# Mutating a minibinder against UPF0235 protein DCC70_05020

The target is UPF0235 protein DCC70_05020, from Pseudomonadota.

Target sequence: MRVAAQPGAARAEVVGEHDGCLKLRVTSPATGGRANDAIVRLLAERLGVPVRSVRLVAGQSARRKLVEVAAPFEAGALEALLYQGARP

Starting binder: MSREQRALERALREILPDYTLVRREVLSDADGRPQAFYWVFRAPDGRPFHVAIDIPELRRIGLRRFRRLVRRALRAFEARPAPVRHQILVDVHQ

Predicted structure:
């Protein structure tokens, strides 16, 4: 017996950097709640912080969103995300 | 700037008289419709103070509550030791 995966689960990936913003691609509409959840999970994973410390604080229905991380993370972890995204 | 954004910014300048506005942005949906307002102010000590609010939430809580929330955030920002918080702008594409 299998439990089916929840349909519509979103994934997110880092695809670049532009204008000081981290560029992400998601598998669901960028302005939807599933995209927001995927972004929070991605950042928590990539920064090595608890998911509860990562919150979308503005832009719930916008393409450009503001995320707050209320936890320390390894020096350079954010730069590594931005540097990876800034590569041509 | 919309009337709402101007009213909020006026309130912020009253709350933050010694801070310098360094960034003002409207966060919009795919159709260009405004969804959130975002500001960054530079404190006298050089640290950035971030303020953001979704427009539906602003309309739900009103200007008076917004002022109270900003003042609370400001007290925490100026407290020592400062809490660990990072702000990340994310551009999302499908």

Every structure and outcome described here comes from computation, not from measurement.

## Round 1: H86R

Binder H86 makes a backbone hydrogen bond with target V69 and rests against target F73. With arginine here, predicted affinity decreases, so the starting design remains the parent, the best design so far. R86 keeps both contacts, but binder V84 loses target A71 and P72. That loss may outweigh new packing by binder R85 and Q87.

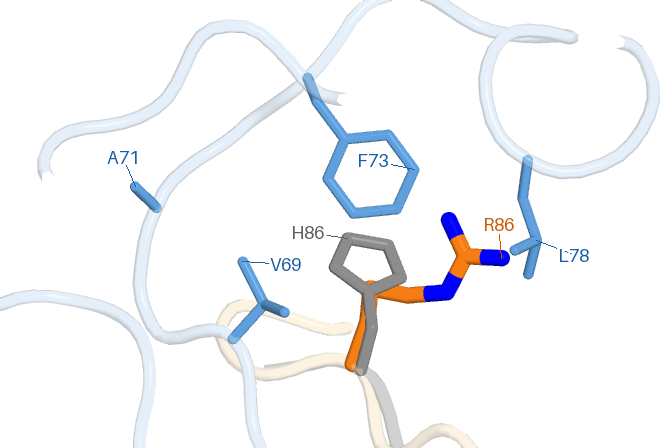
H86R near target V69, A71, F73 and L78, with the old side chain gray, the new one orange and target residues blue. Dashes in these pictures mark polar contacts in a single prediction; the text counts only contacts that most of the models share.

## Round 2: E25V and H93K

Binder E25 forms a salt bridge with target R64, while H93 lies against target K23 and hydrogen-bonds to R63 and the L24 and V26 backbone. Computed binding goes down, and the pair is dropped. V25 only grazes R64, binder D91 switches its salt bridge from R64 to R63, and K93 puts positive charge beside K23. Either mutation could be a poor electrostatic match for this basic surface.

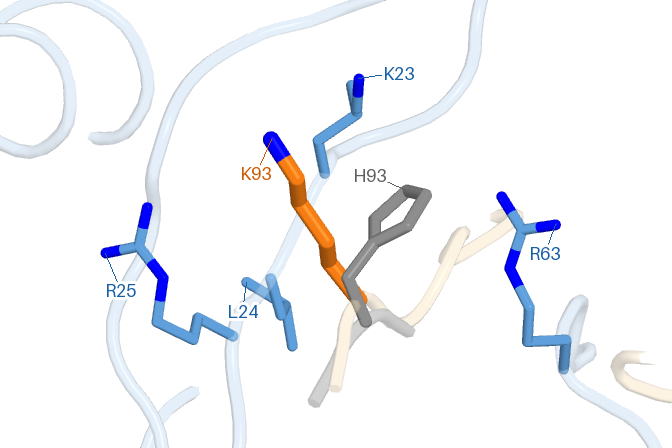
H93K beside target K23, L24, R25 and R63.

## Round 3: D54Q

Binder D54 sits against target A58 and Q60 and hydrogen-bonds to the backbone of G59 and Q60. Predicted affinity is far lower with glutamine, and the parent stays. The variant cannot be placed reliably on the target. A short carboxylate probably suits this loop's backbone better than a longer, neutral amide.

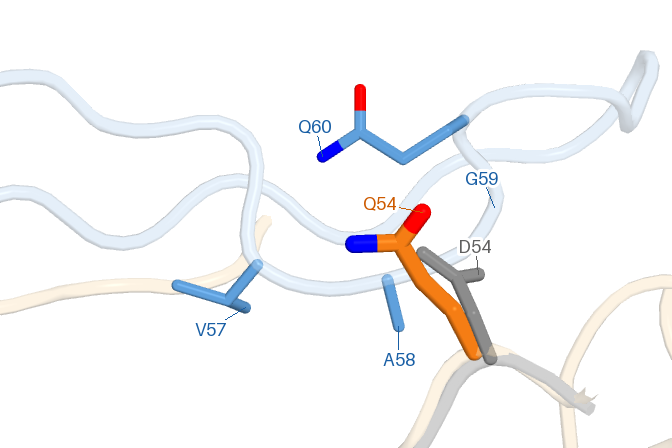
D54Q laid onto the parent's pose, with target V57 through Q60.

## Round 4: H86K and H93L

Both binder histidines pair with the target's backbone; H86 also touches target F73, and H93 touches K23 and R63. The combination is predicted to destabilize the complex and is discarded. K86 keeps its contacts, while L93 leans on target K23 and L24 but loses the hydrogen bonds to V26 and R63. Those losses may contribute, although neither mutation is tested alone.

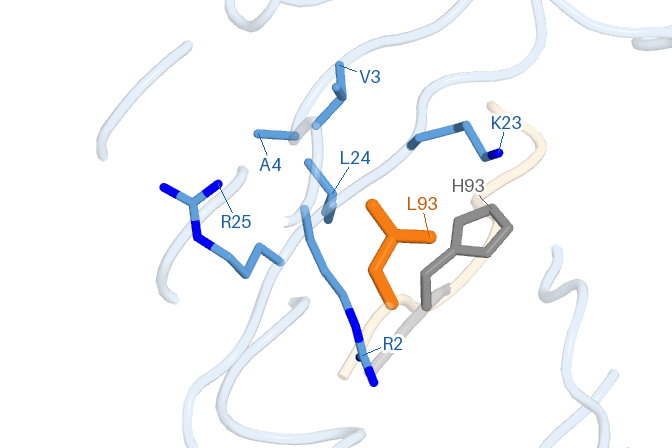
H93L near target K23, L24 and R25, with the parent laid onto the new pose.

## Round 5: A30D

A30, in a binder loop, touches target R63. Computed binding goes up sharply with aspartate, and this variant becomes the parent. D30 only brushes target T31 and R63, while binder V90 gains packing against target L22, K65 and V67. A larger, more polar residue may suit the arginine's surroundings, but such light local contacts do not explain the size of the gain.

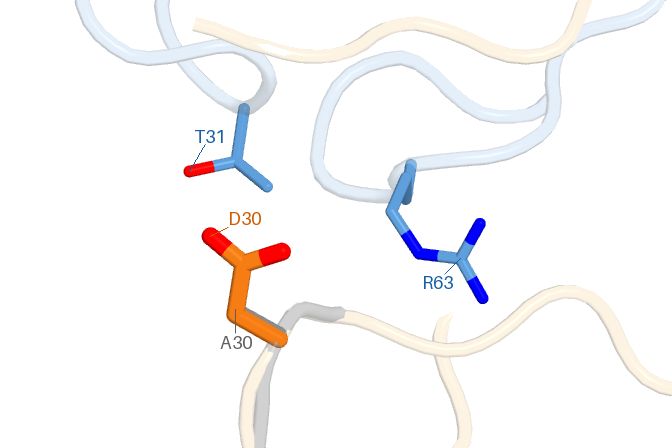
A30D with target T31 and R63.

## Round 6: V90D

V90, in the binder's fourth strand, nestles among target L22, L24, K65 and V67 and pairs with the K65 backbone. Predicted affinity decreases greatly, so valine stays. No dependable bound structure emerges, plausibly because burying a carboxylate among hydrophobic side chains strips away its water with little in return.

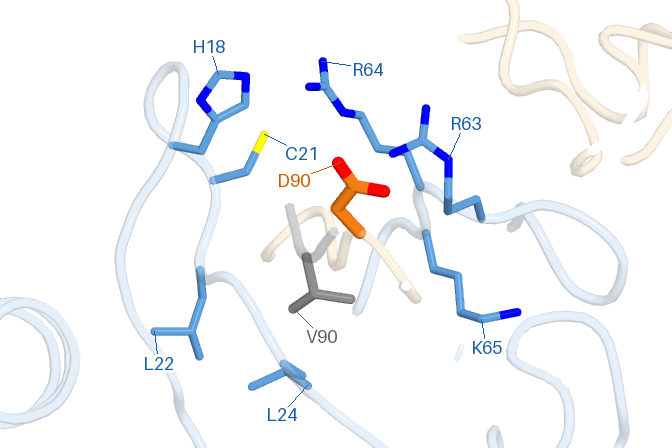
V90D laid onto the parent's pose, near target L22, L24 and K65.

## Round 7: E25F and S28Y

In the binder's first strand, E25 pairs its charge with target R64, and S28 makes a backbone hydrogen bond with target R63. The two aromatics are predicted to destabilize the complex severely and are rejected. The binding geometry becomes uncertain. Removing the acid, crowding the strand, or both could be responsible.

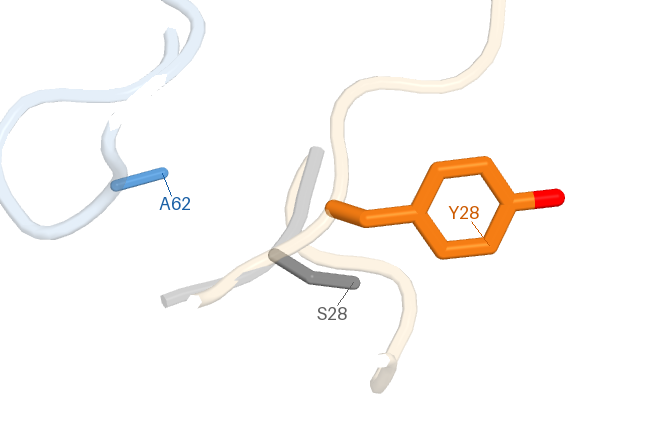
S28Y beside target A62.

## Round 8: L27Q and V84F

Binder L27 lies along target R64, and V84 meets target A71 and P72. Computed binding goes down steeply, leaving the parent unchanged. Without a trustworthy model of the complex, the cause stays open: glutamine may weaken a nonpolar contact, or phenylalanine may be too bulky for the target loop.

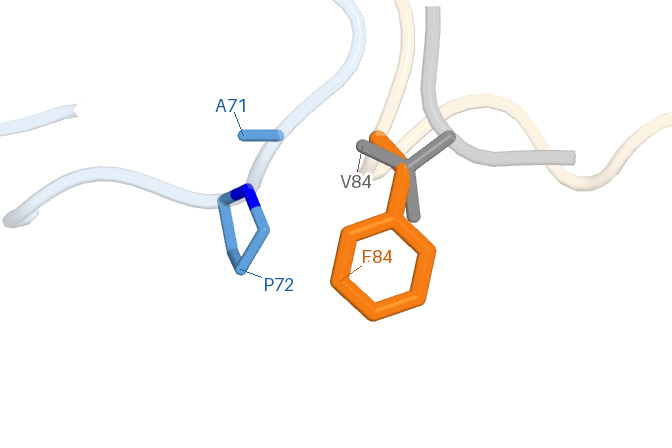
V84F with target A71 and P72.

## Round 9: D30Y and V84I

Binder D30 lightly contacts target T31 and R63, and V84 rests on target A71 and P72. Predicted affinity is essentially unchanged, so the parent is retained. Y30 settles against target A30 and R63, and I84 keeps valine's partners. Unless the two mutations offset each other, position 30 does not seem to require a negative charge.

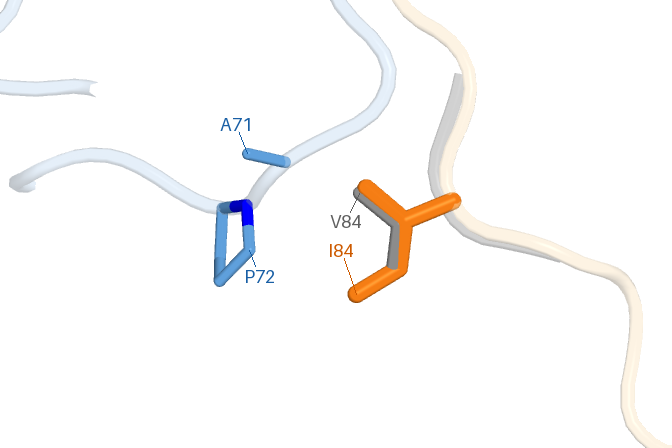
V84I with target A71 and P72.

## Round 10: Q87H and V90D

Binder Q87 touches target L66 and hydrogen-bonds to E68, while V90 sits among target L22, L24, K65 and V67. Predicted affinity is much lower, and the variant is set aside. Its position on the target is unresolved. V90D alone has a similar effect, so this round says little about H87.

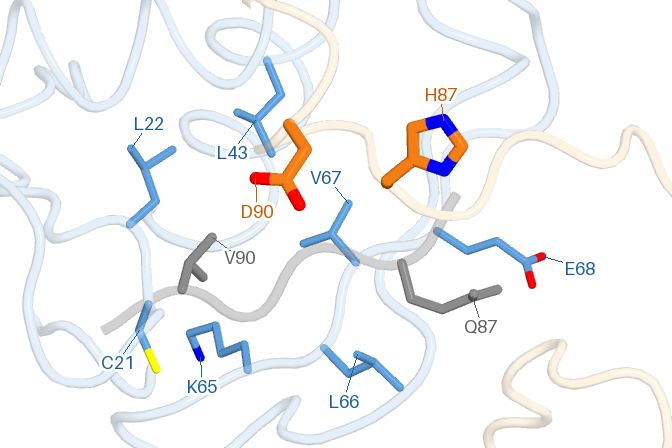
V90D and Q87H laid onto the parent's pose, near target L22 and K65 through E68.

## Round 11: V90E and Q94L

Binder V90 occupies the largely hydrophobic site around target L22 and V67, and the terminal Q94 contacts target S28 and P29. Computed binding goes far down, and neither mutation is kept. No reliable arrangement is found. Glutamate probably pays the same price for burial as aspartate, though Q94L may contribute.

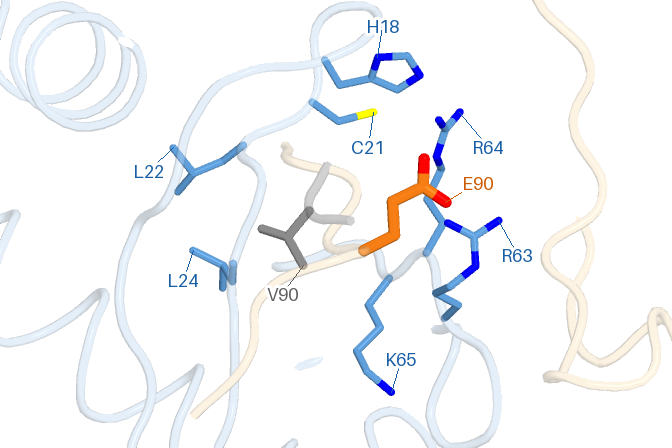
V90E laid onto the parent's pose, near target L22, L24 and K65.

## Round 12: L89P

Binder L89 fits against target C21, R64 and L66 and shares a backbone hydrogen bond with L22. Proline is predicted to destabilize the complex greatly, so leucine remains. The new contacts are uncertain, but proline lacks a backbone NH and restricts the chain's shape, which likely disrupts strand pairing.

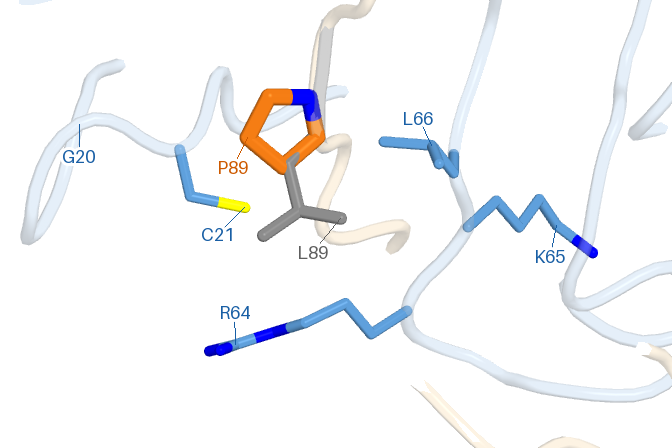
L89P near target C21, R64 and L66.

## Round 13: S28F

Binder S28 contacts target R63 through a backbone hydrogen bond. With phenylalanine, predicted affinity decreases sharply, and the parent stands. The complex has no well-defined geometry. A large ring may keep the backbones from approaching, which could also account for the result with tyrosine in round 7.

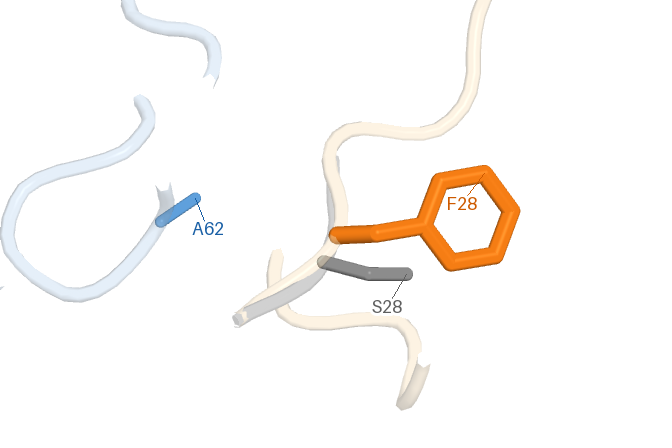
S28F beside target A62.

## Round 14: L89R

The side chain of binder L89 covers target C21, R64 and L66. Arginine leaves predicted affinity far lower and is not adopted. Again the binder cannot be positioned with confidence. Arginine can form normal backbone hydrogen bonds, so the side chain apparently matters too: positive charge replaces nonpolar packing next to R64.

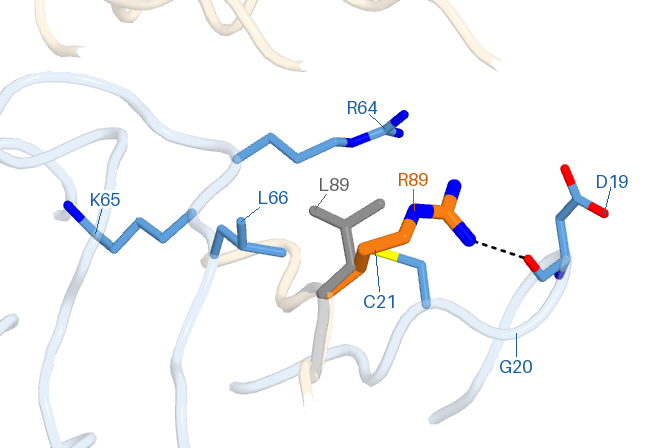
L89R near target D19, C21, R64 and L66.

## Round 15: D30N and V92Y

Binder D30 skims target T31 and R63, while V92 tucks against target V26, A30, I39 and K65. Computed binding goes down by a wide margin, and both mutations are dropped. N30 still grazes R63, Y92 reaches target A35 instead of A30, and binder V90 loses its packing against K65. Tyrosine may overfill the site, but its effect cannot be separated from that of D30N.

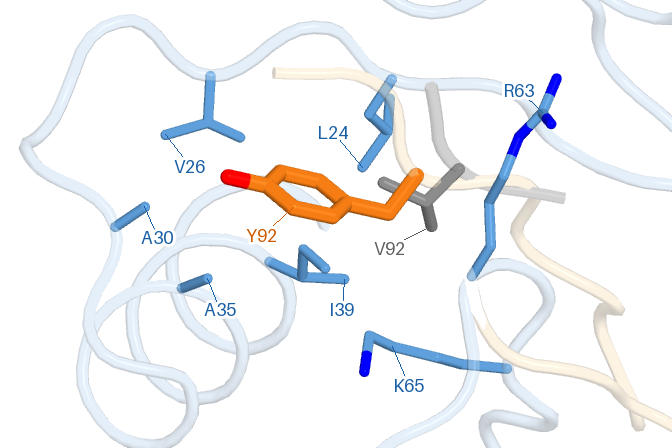
V92Y among target V26, A30, A35, I39 and K65.

## Round 16: D91S

Binder D91 pairs with the backbone of target L22 and L24 and forms a salt bridge with R64. Serine is predicted to destabilize the complex strongly, so aspartate stays. The backbone bonds survive, but the salt bridge disappears, along with binder L89's contact with R64 and binder Q87's hydrogen bond to target E68. The acid may both attract R64 and hold it in place.

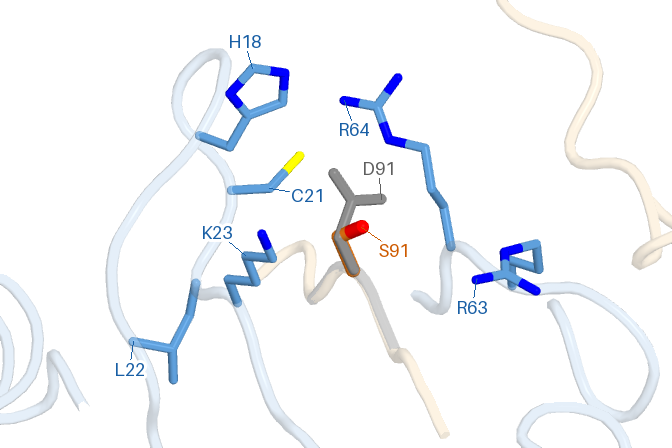
D91S near target L22, K23, R63 and R64.

## Round 17: L69Q and Q87H

L69, in the binder's third helix, has no persistent target contact; Q87 touches target L66 and hydrogen-bonds to E68. Predicted affinity increases, and both mutations enter the parent. H87 preserves those interactions and adds packing against E68, while Q69 still has no regular partner on the target. The ring may fit this surface better, although an indirect effect of L69Q is also possible.

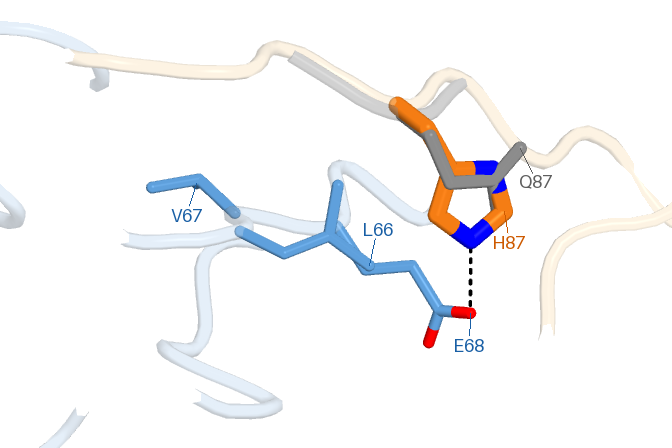
Q87H with target L66, V67 and E68.

## Round 18: D54W and I88M

Binder D54 holds the target's A58 to Q60 segment, and I88 pairs with the backbone of target V67 and touches L78. Predicted affinity is much lower, so the parent is kept. No convincing complex is modelled. Given round 3, losing aspartate could be enough, leaving methionine's effect unknown.

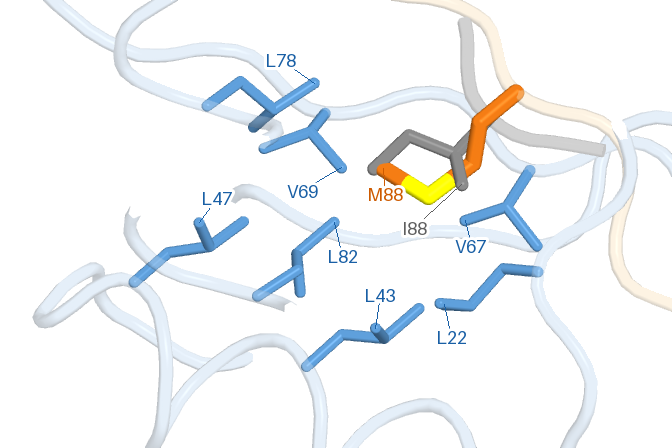
I88M among target L22, L43, L47, V67, V69 and L78.

## The final design

The best design comes from round 17 and carries A30D, L69Q and Q87H. Its predicted affinity is far higher than the starting binder's. In its confidently modelled interface, binder D30 forms a salt bridge with target R63.

Final sequence: MSREQRALERALREILPDYTLVRREVLSDDDGRPQAFYWVFRAPDGRPFHVAIDIPELRRIGLRRFRRQVRRALRAFEARPAPVRHHILVDVHQ

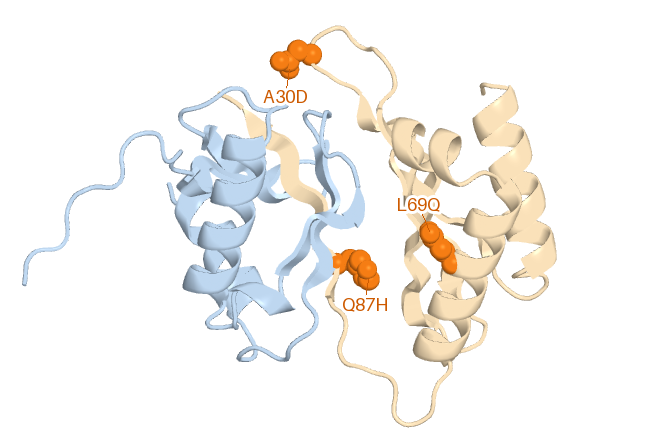
The final complex, with the target pale blue, the binder pale orange and side chains that differ from the start as orange spheres.

## What this target wants from a binder

The predictions favor a binder strand, residues 86 to 93, that pairs with the target's backbone along both L22 to V26 and R63 to V69. Its nonpolar contacts come largely from I88, L89, V90 and V92. Proline or arginine at 89 and acids at 90 are best avoided, as, less certainly, is tyrosine at 92. Histidine is preferred to arginine at 86. It also appears to suit 87 and 93, though that evidence comes from paired mutations.

Around this strand, the models favor acids on the binder: D91 and probably E25 for target R64, and D54 for the backbone of target G59 and Q60. Beside target R63, binder position 30 does better with aspartate than alanine, and tyrosine seems tolerated. Binder position 28 is best kept small, and valine or isoleucine at 84 appears to suit target A71 and P72.